# Substitutions in a minibinder against a Bacillaceae group-specific protein

The target was a group-specific protein from Bacillaceae, possibly a single domain of it.

Target sequence: MTENRKVELIKKISEDIIRLSVKDKPGRAMSEHEKSIELLARAMCDFSVMYLSPQTDHDEILKGTLSKVKIAFNTIEQSKKHSIVIKRV

Starting minibinder, 90 residues: NEEERNLRRLLRDNEREVRFLRRALRVLRRRLRGEGDDDDDDRELVRAFKRYVNSDGDDDELESMAAVLIDFHEDYVRYARRELRRLRRQ

Backbone model:
Amino acid sequence: MTENRKVELIKKISEDIIRLSVKDKPGRAMSEHEKSIELLARAMCDFSVMYLSPQTDHDEILKGTLSKVKIAFNTIEQSKKHSIVIKRV
Amino acid sequence: NEEERNLRRLLRDNEREVRFLRRALRVLRRRLRGEGDDDDDDRELVRAFKRYVNSDGDDDELESMAAVLIDFHEDYVRYARRELRRLRRQ
Repeated sequence: MTENRKVELIKKISEDIIRLSVKDKPGRAMSEHEKSIELLARAMCDFSVMYLSPQTDHDEILKGTLSKVKIAFNTIEQSKKHSIVIKRV
Repeated sequence: NEEERNLRRLLRDNEREVRFLRRALRVLRRRLRGEGDDDDDDRELVRAFKRYVNSDGDDDELESMAAVLIDFHEDYVRYARRELRRLRRQ
């Protein structure tokens, strides 16, 4: 399996994760972890696209990719801070 | 039915998210262009957005975060609308 075919498969799996995440949502609210997982899958798709298309403007794609990763990190970090803060009974 | 109610809730919730994010994006883009002064409502909106993304970044970083989140939530709006159209044809 060539390098490009491996990256195409990574892209496909990442897209499938996004589809599964979207399909699962109508029956319940999205948790912070679920949002972070989907954002990271979208970031993986971005990297896959950049790898397969080296001629594109990677700086513009990376700006969006960085934002997705930062939001995912901040969301997980915030959920841990809220878990530490105990609500009154 | 339950599927329709869940899709309507999904649609409403994500449309609300998009409206909030687009308001924040407009203020951030105006700041980046160097146009005009923020009023109290605009400053409060940006503060609310910073809490929303849990970030104290500069306006360029916050603008990119808002754009990413708009794309994210608009996908759910499009999905919910498509599914609601499918259900109406049954």

The target site was mostly helical and rich in basic side chains. One stretch presented Lys35, Glu38, Leu39 and Arg42, another ran from Lys63 through Gly64, Ser67, Lys70 and Ile71 to Gln78, and a loop spanned Asp24 to Met30. The starting binder laid helix 3 across both stretches, while its helix 1 met the loop and the end of helix 2 reached target Asn74.

All structures and outcomes here were computed, with each substitution's effect inferred from a predicted complex rather than measured.

## 1. Asn54Leu and Phe72Asn

Asn54Leu with Phe72Asn was predicted to be very harmful relative to the starting design. Binder Phe72 had lain against target Met30, Lys35, Glu38, Leu39 and Arg42, while binder Asn54 touched target Gln78 and made a backbone hydrogen bond to Asn74. The candidate could not be placed reliably on the target. Replacing a large ring with a small amide may have removed important packing, though either substitution could have been responsible.

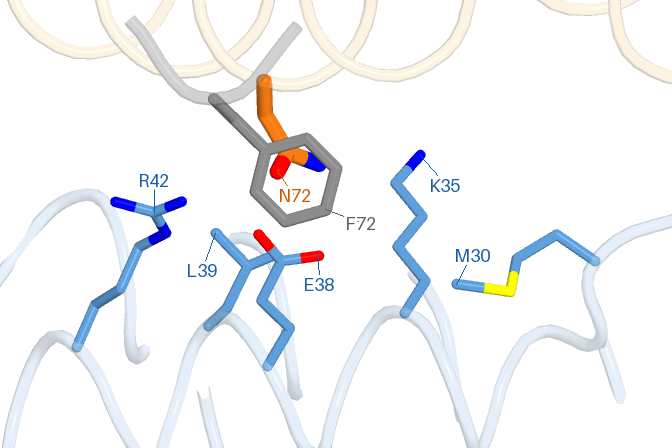
Phe72Asn is shown with the old side chain in gray, the new one in orange, and target Met30, Lys35, Glu38, Leu39 and Arg42 in blue. Here and below, any dashes link polar atoms that lie close in one sampled model; a bond that most other predictions lack is treated as absent in the text.

## 2. Asn54Ser and Phe72Tyr

Pairing Asn54Ser with Phe72Tyr was computed to be unfavorable. The serine kept the backbone hydrogen bond to target Asn74 and rested against that residue instead of Gln78. The tyrosine retained target Met30, Lys35 and Glu38 but lost Leu39 and Arg42. Its hydroxyl may have displaced the ring, although the two substitutions were not separated.

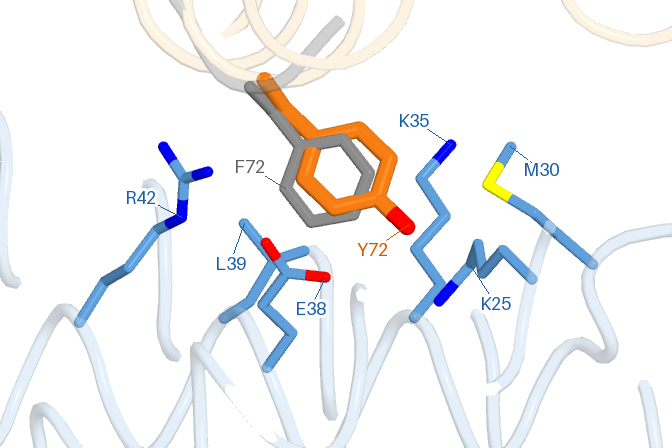
Phe72Tyr is shown among target Met30, Lys35, Glu38, Leu39 and Arg42.

## 3. Asn6Gly, Tyr52Arg and Val68Ile

Together, Asn6Gly, Tyr52Arg and Val68Ile were predicted to be harmful. In helix 1, glycine exchanged packing against target Pro26 and Gly27 for a hydrogen bond between its backbone and that of Gly27. In helix 2, arginine lost the tyrosine's hydrogen bond to target Lys35, while neighboring binder Arg51 gained a backbone bond to target Gln78. In helix 3, isoleucine kept the valine's partners, but binder Ser64 lost its bond to the backbone of target Lys63. This candidate alone could not show which change mattered.

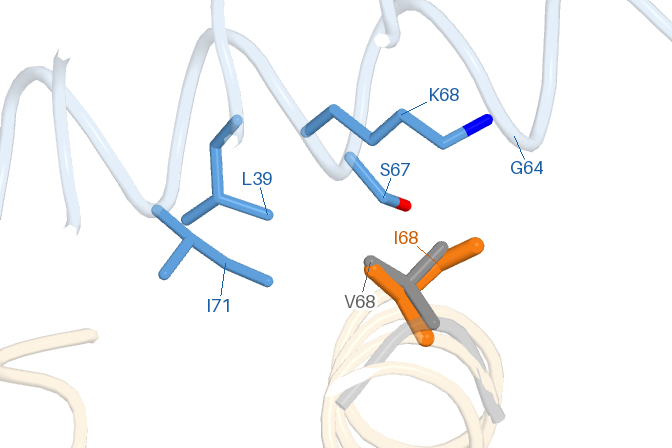
Val68Ile appears beside target Gly64, Ser67, Lys68 and Ile71.

## 4. Val68Gln

On its own, Val68Gln was computed to be strongly unfavorable. Binder Val68 had sat against target Gly64, Lys68 and Ile71, and with glutamine no dependable binding arrangement emerged. A glycine leaves a shallow hollow on a helix surface, which probably suited compact, nonpolar valine better than a longer polar chain.

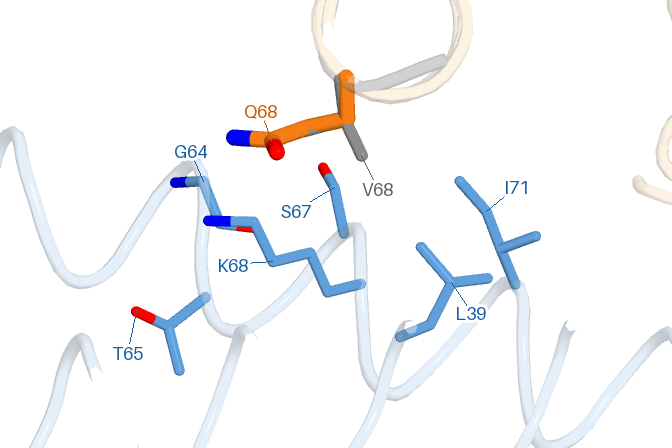
Val68Gln is overlaid on the earlier design's pose, near target Gly64, Ser67, Lys68 and Ile71.

## 5. Tyr52Phe, Leu69Ile and Asp71His

The candidate carrying Tyr52Phe, Leu69Ile and Asp71His was predicted to be very harmful. It removed the hydroxyl that had bonded to target Lys35, reshaped a helix 3 side chain touching target Ile71, and withdrew a negative charge at the fringe of target Arg42. Each was a plausible cost, but the modelled placement was too uncertain to reveal new contacts.

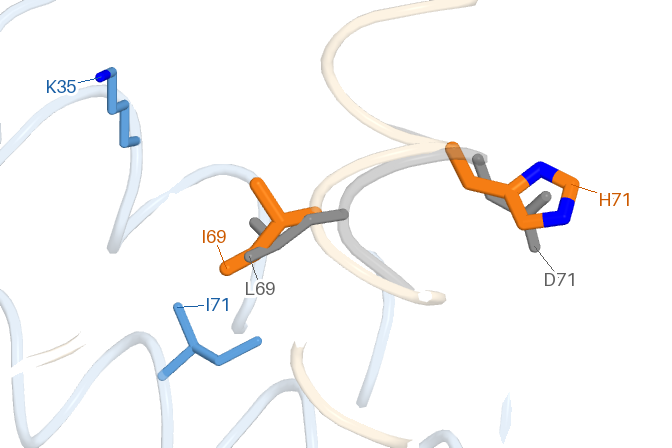
Leu69Ile and Asp71His are drawn with target Lys35 and Ile71.

## 6. Val68Ile

Val68Ile alone was computed to be unfavorable, leaving the starting design as the running best. Isoleucine still met target Gly64, Lys68 and Ile71, and binder His73 gained a hydrogen bond to target Lys35. As in candidate 3, however, binder Ser64 lost its bond to the target Lys63 backbone. The extra methylene may have nudged the helices apart.

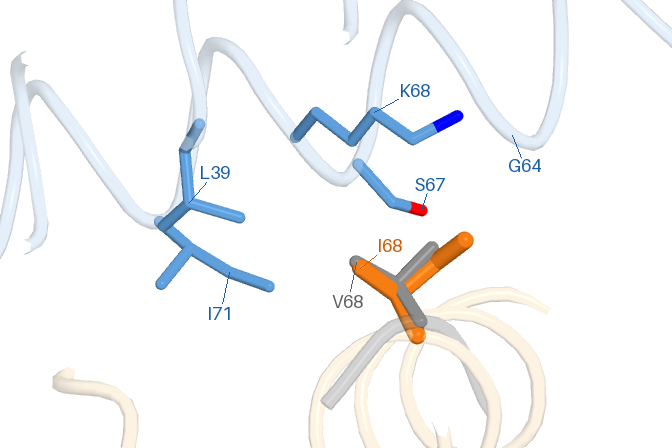
Val68Ile is shown facing target Leu39, Gly64, Ser67, Lys68 and Ile71.

## 7. Phe72Met and Tyr76His

Phe72Met with Tyr76His was predicted to be helpful, and both helix 3 substitutions were carried forward. Methionine kept the ring's contacts with target Lys35, Glu38, Leu39 and Arg42, giving up Met30. Histidine preserved the hydrogen bond to target Glu38 and the packing against Val22 and Met30, but no longer reached Lys25. Binder Arg9 also settled against target Gly27. The smaller side chains may have let the binder seat more comfortably, though neither could be credited alone.

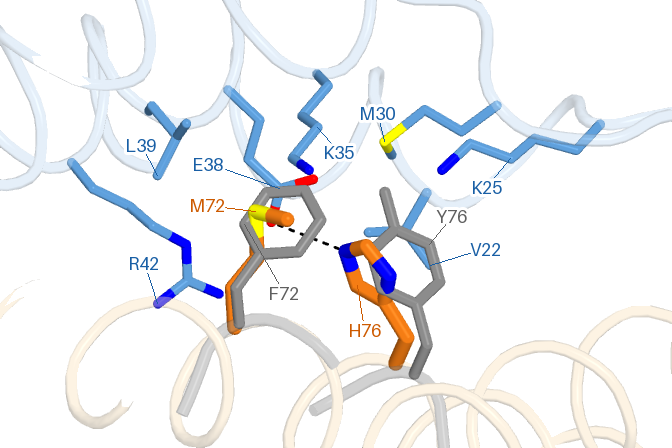
Phe72Met and Tyr76His appear with target Val22, Met30, Lys35, Glu38, Leu39 and Arg42.

## 8. Leu45Ala

Against the new running best, Leu45Ala was predicted to be harmless but offered no gain, so it was not kept. Neither side chain at this helix 2 position made lasting contact with the target, which probably explained the tolerance.

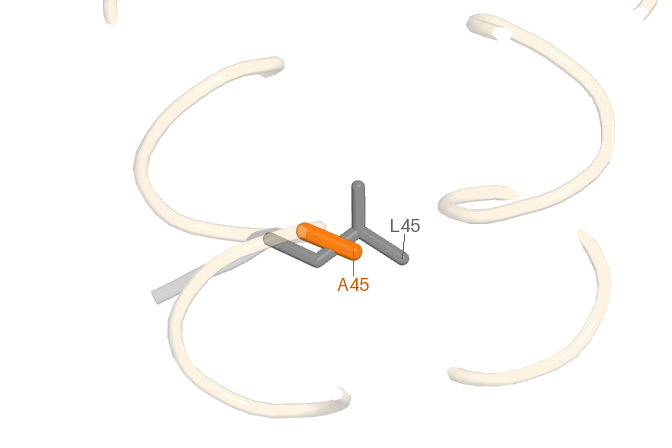
Leu45Ala is shown with no target residue near enough to draw.

## 9. Arg9Tyr and Leu69Ala

The combination of Arg9Tyr and Leu69Ala was computed to be neutral, and the running best stayed unchanged. Tyrosine extended the arginine's contact with target Gly27 to Arg28, whereas alanine fell short of target Ile71. Binder Val53 and Asn54 picked up packing against target Ile71 and Asn74, respectively, and binder Met72 lost target Lys35. Gains and losses may have cancelled, or all may have been minor.

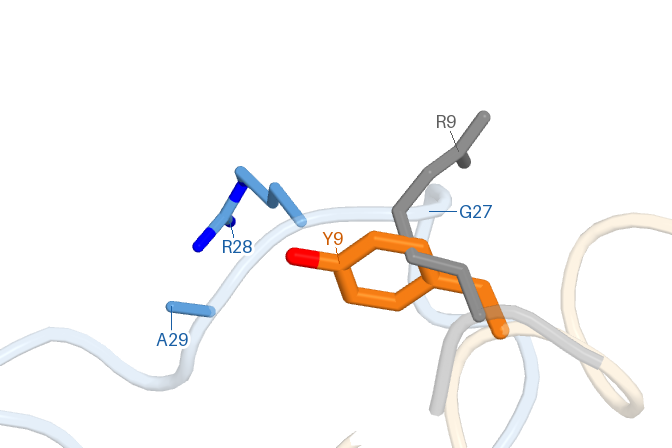
Arg9Tyr is drawn beside target Gly27, Arg28 and Ala29.

## 10. Val68Leu

Val68Leu was predicted to be very harmful. In the running best, valine touched target Gly64, Ser67 and Lys68. Leucine lost Gly64, and binder Ser64 lost its hydrogen bond to target Ser67. Since leucine is also nonpolar, its greater length and different branching were the likely problem.

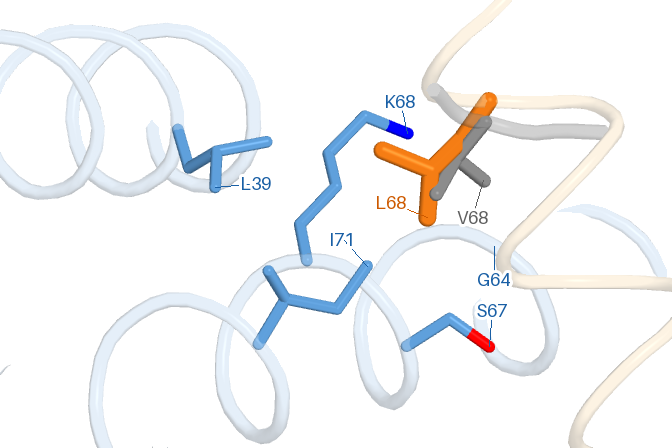
Val68Leu is shown opposite target Gly64, Ser67, Lys68 and Ile71.

## 11. Asn6Glu, Ser64Ala and Met65Gln

Introducing Asn6Glu, Ser64Ala and Met65Gln was computed to be strongly unfavorable. Glutamate stayed against target Pro26 and Gly27 but lacked the asparagine's hydrogen bond to the Gly27 backbone. Alanine still touched target Lys63 but had no hydroxyl for Ser67, and glutamine kept target Ile71 while losing Lys70. Erosion of the helix 3 contacts was a plausible cause, though the helix 1 substitution may have contributed.

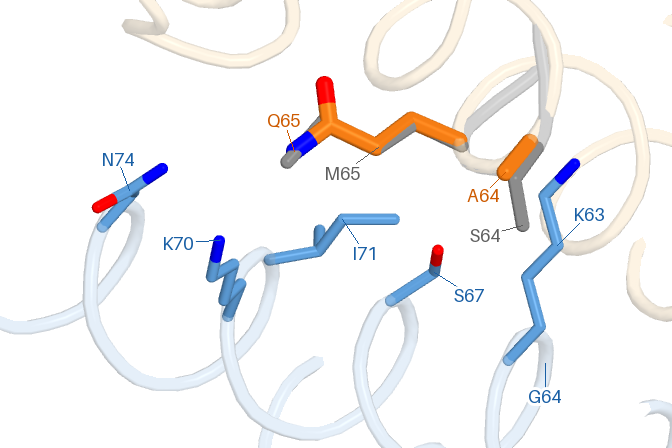
Met65Gln and Ser64Ala appear with target Lys63, Ser67, Lys70 and Ile71.

## 12. Asn6Asp, Leu10Lys and Asn54Gly

Asn6Asp, Leu10Lys and Asn54Gly were jointly predicted to be helpful, and all entered the running best. Binder Leu10 had only grazed the target, whereas lysine hydrogen-bonded to the backbone of target Val22 and Asp24. Aspartate kept the packing against target Pro26 and Gly27 without the earlier hydrogen bond. Glycine gave up target Gln78 but retained the backbone bond to Asn74, and binder Met65 gained contact with target Ser67.

Exposed carbonyls where a helix ends are natural partners for lysine's ammonium group. That pairing may have outweighed the losses, but this candidate did not isolate it.

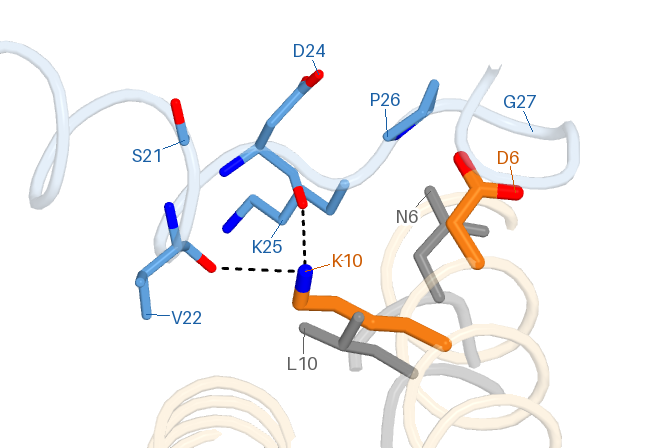
Asn6Asp and Leu10Lys are shown along target Val22, Asp24, Lys25, Pro26 and Gly27.

## 13. Val68Leu

Applied to the updated running best, Val68Leu was again computed to be strongly unfavorable. Leucine reached target Ile71 but lost Gly64, and binder Ser64 lost both its packing against target Lys63 and its hydrogen bond to Ser67. Extra bulk seemed once more to disturb the binder one helical turn away.

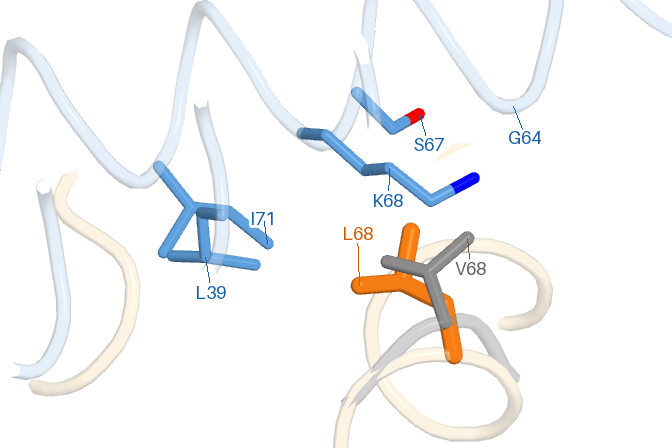
Val68Leu is drawn with target Leu39, Gly64, Ser67, Lys68 and Ile71.

## 14. Glu61Lys

The charge reversal Glu61Lys was predicted to be harmful. Glutamate, early in helix 3, had formed a salt bridge with target Lys70, whereas lysine only brushed target Ser67 and Lys70. The cost probably came from losing that pairing and bringing positive charge toward a basic surface.

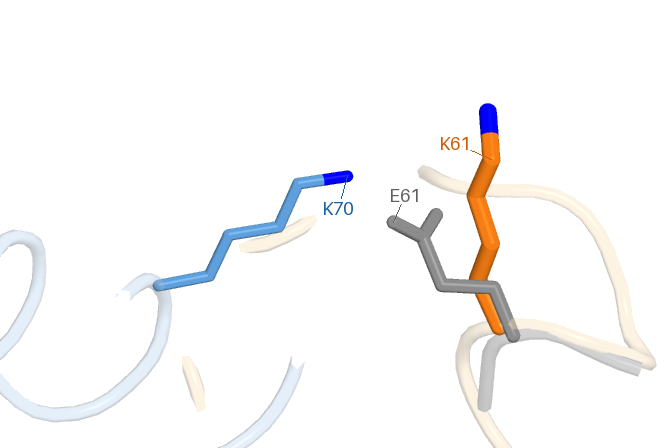
Glu61Lys is shown next to target Lys70.

## 15. Arg9Thr

Arg9Thr was computed to be favorable and was carried forward. Arginine had rested against Gly27 and Arg28 in the target loop, which threonine scarcely reached, so the contacts did not explain the gain. Relief of repulsion from target Arg28 was possible, although uncharged tyrosine had brought no net benefit when paired with Leu69Ala.

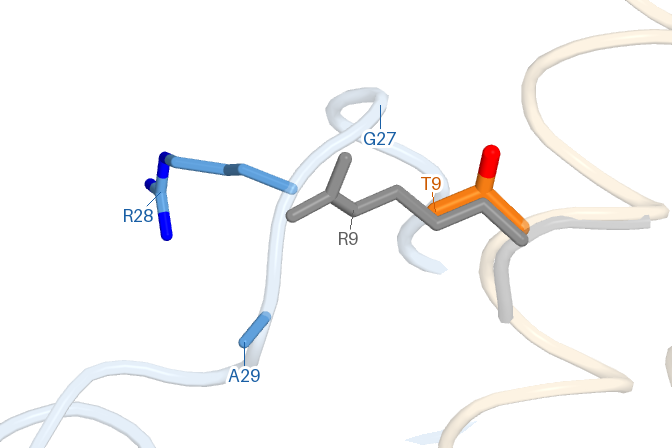
Arg9Thr appears near target Gly27, Arg28 and Ala29.

## 16. Lys10Tyr

Lys10Tyr was predicted to be very harmful and was not kept. Tyrosine leaned on target Lys25 but lost the hydrogen bonds to the backbone of Val22 and Asp24. Binder Glu3 and Asp6 also lost their contacts with target Lys25, including the Glu3 salt bridge. This suggested that binder Lys10 helped hold helix 1 against the loop.

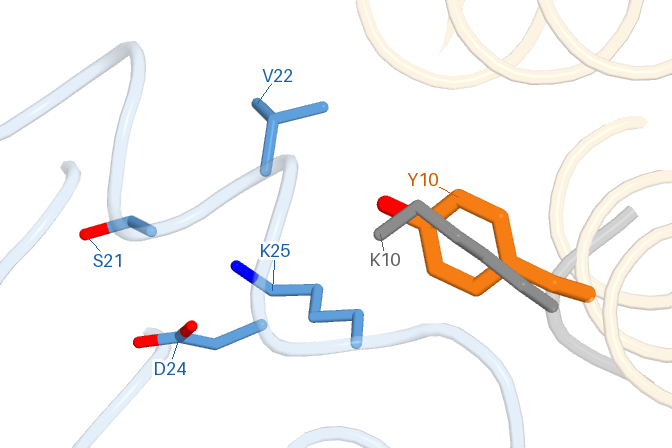
Lys10Tyr is shown with target Ser21, Val22, Asp24 and Lys25.

## The final design and the target's preferences

Candidate 15 was the overall best, carrying Asn6Asp, Arg9Thr, Leu10Lys, Asn54Gly, Phe72Met and Tyr76His. Its interface was modelled with confidence and computed to be far more favorable than that of the starting design.

Final sequence: NEEERDLRTKLRDNEREVRFLRRALRVLRRRLRGEGDDDDDDRELVRAFKRYVGSDGDDDELESMAAVLIDMHEDHVRYARRELRRLRRQ

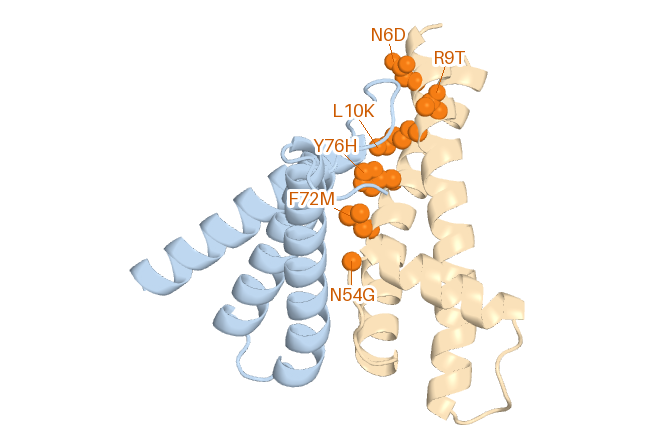
The whole final complex is shown with the target in pale blue, the binder in pale orange, and side chains that differ from the start as orange spheres.

The predictions favored an interface carried by binder helix 3, with compact Val68 against target Gly64 and acidic Glu61 opposite target Lys70. Grouped substitutions gave less direct support to binder Ser64 bonding to target Ser67, Met65 covering target Lys70 and Ile71, flexible Met72 beside target Leu39, and His76 bonding to target Glu38. Binder Asp60 and Asp75 formed salt bridges with target Lys63 and Arg42 but were never varied.

In helix 1, the predictions favored lysine at position 10, donating hydrogen bonds to the target backbone, and threonine over arginine at 9. Binder position 54 reached target Asn74 through its backbone, so glycine could serve there.

They disfavored larger side chains at binder position 68, whether polar or nonpolar, along with lysine at 61 and tyrosine at 10. With less certainty, they also argued against asparagine or tyrosine at 72 and against giving up the hydroxyls of binder Tyr52 and Ser64.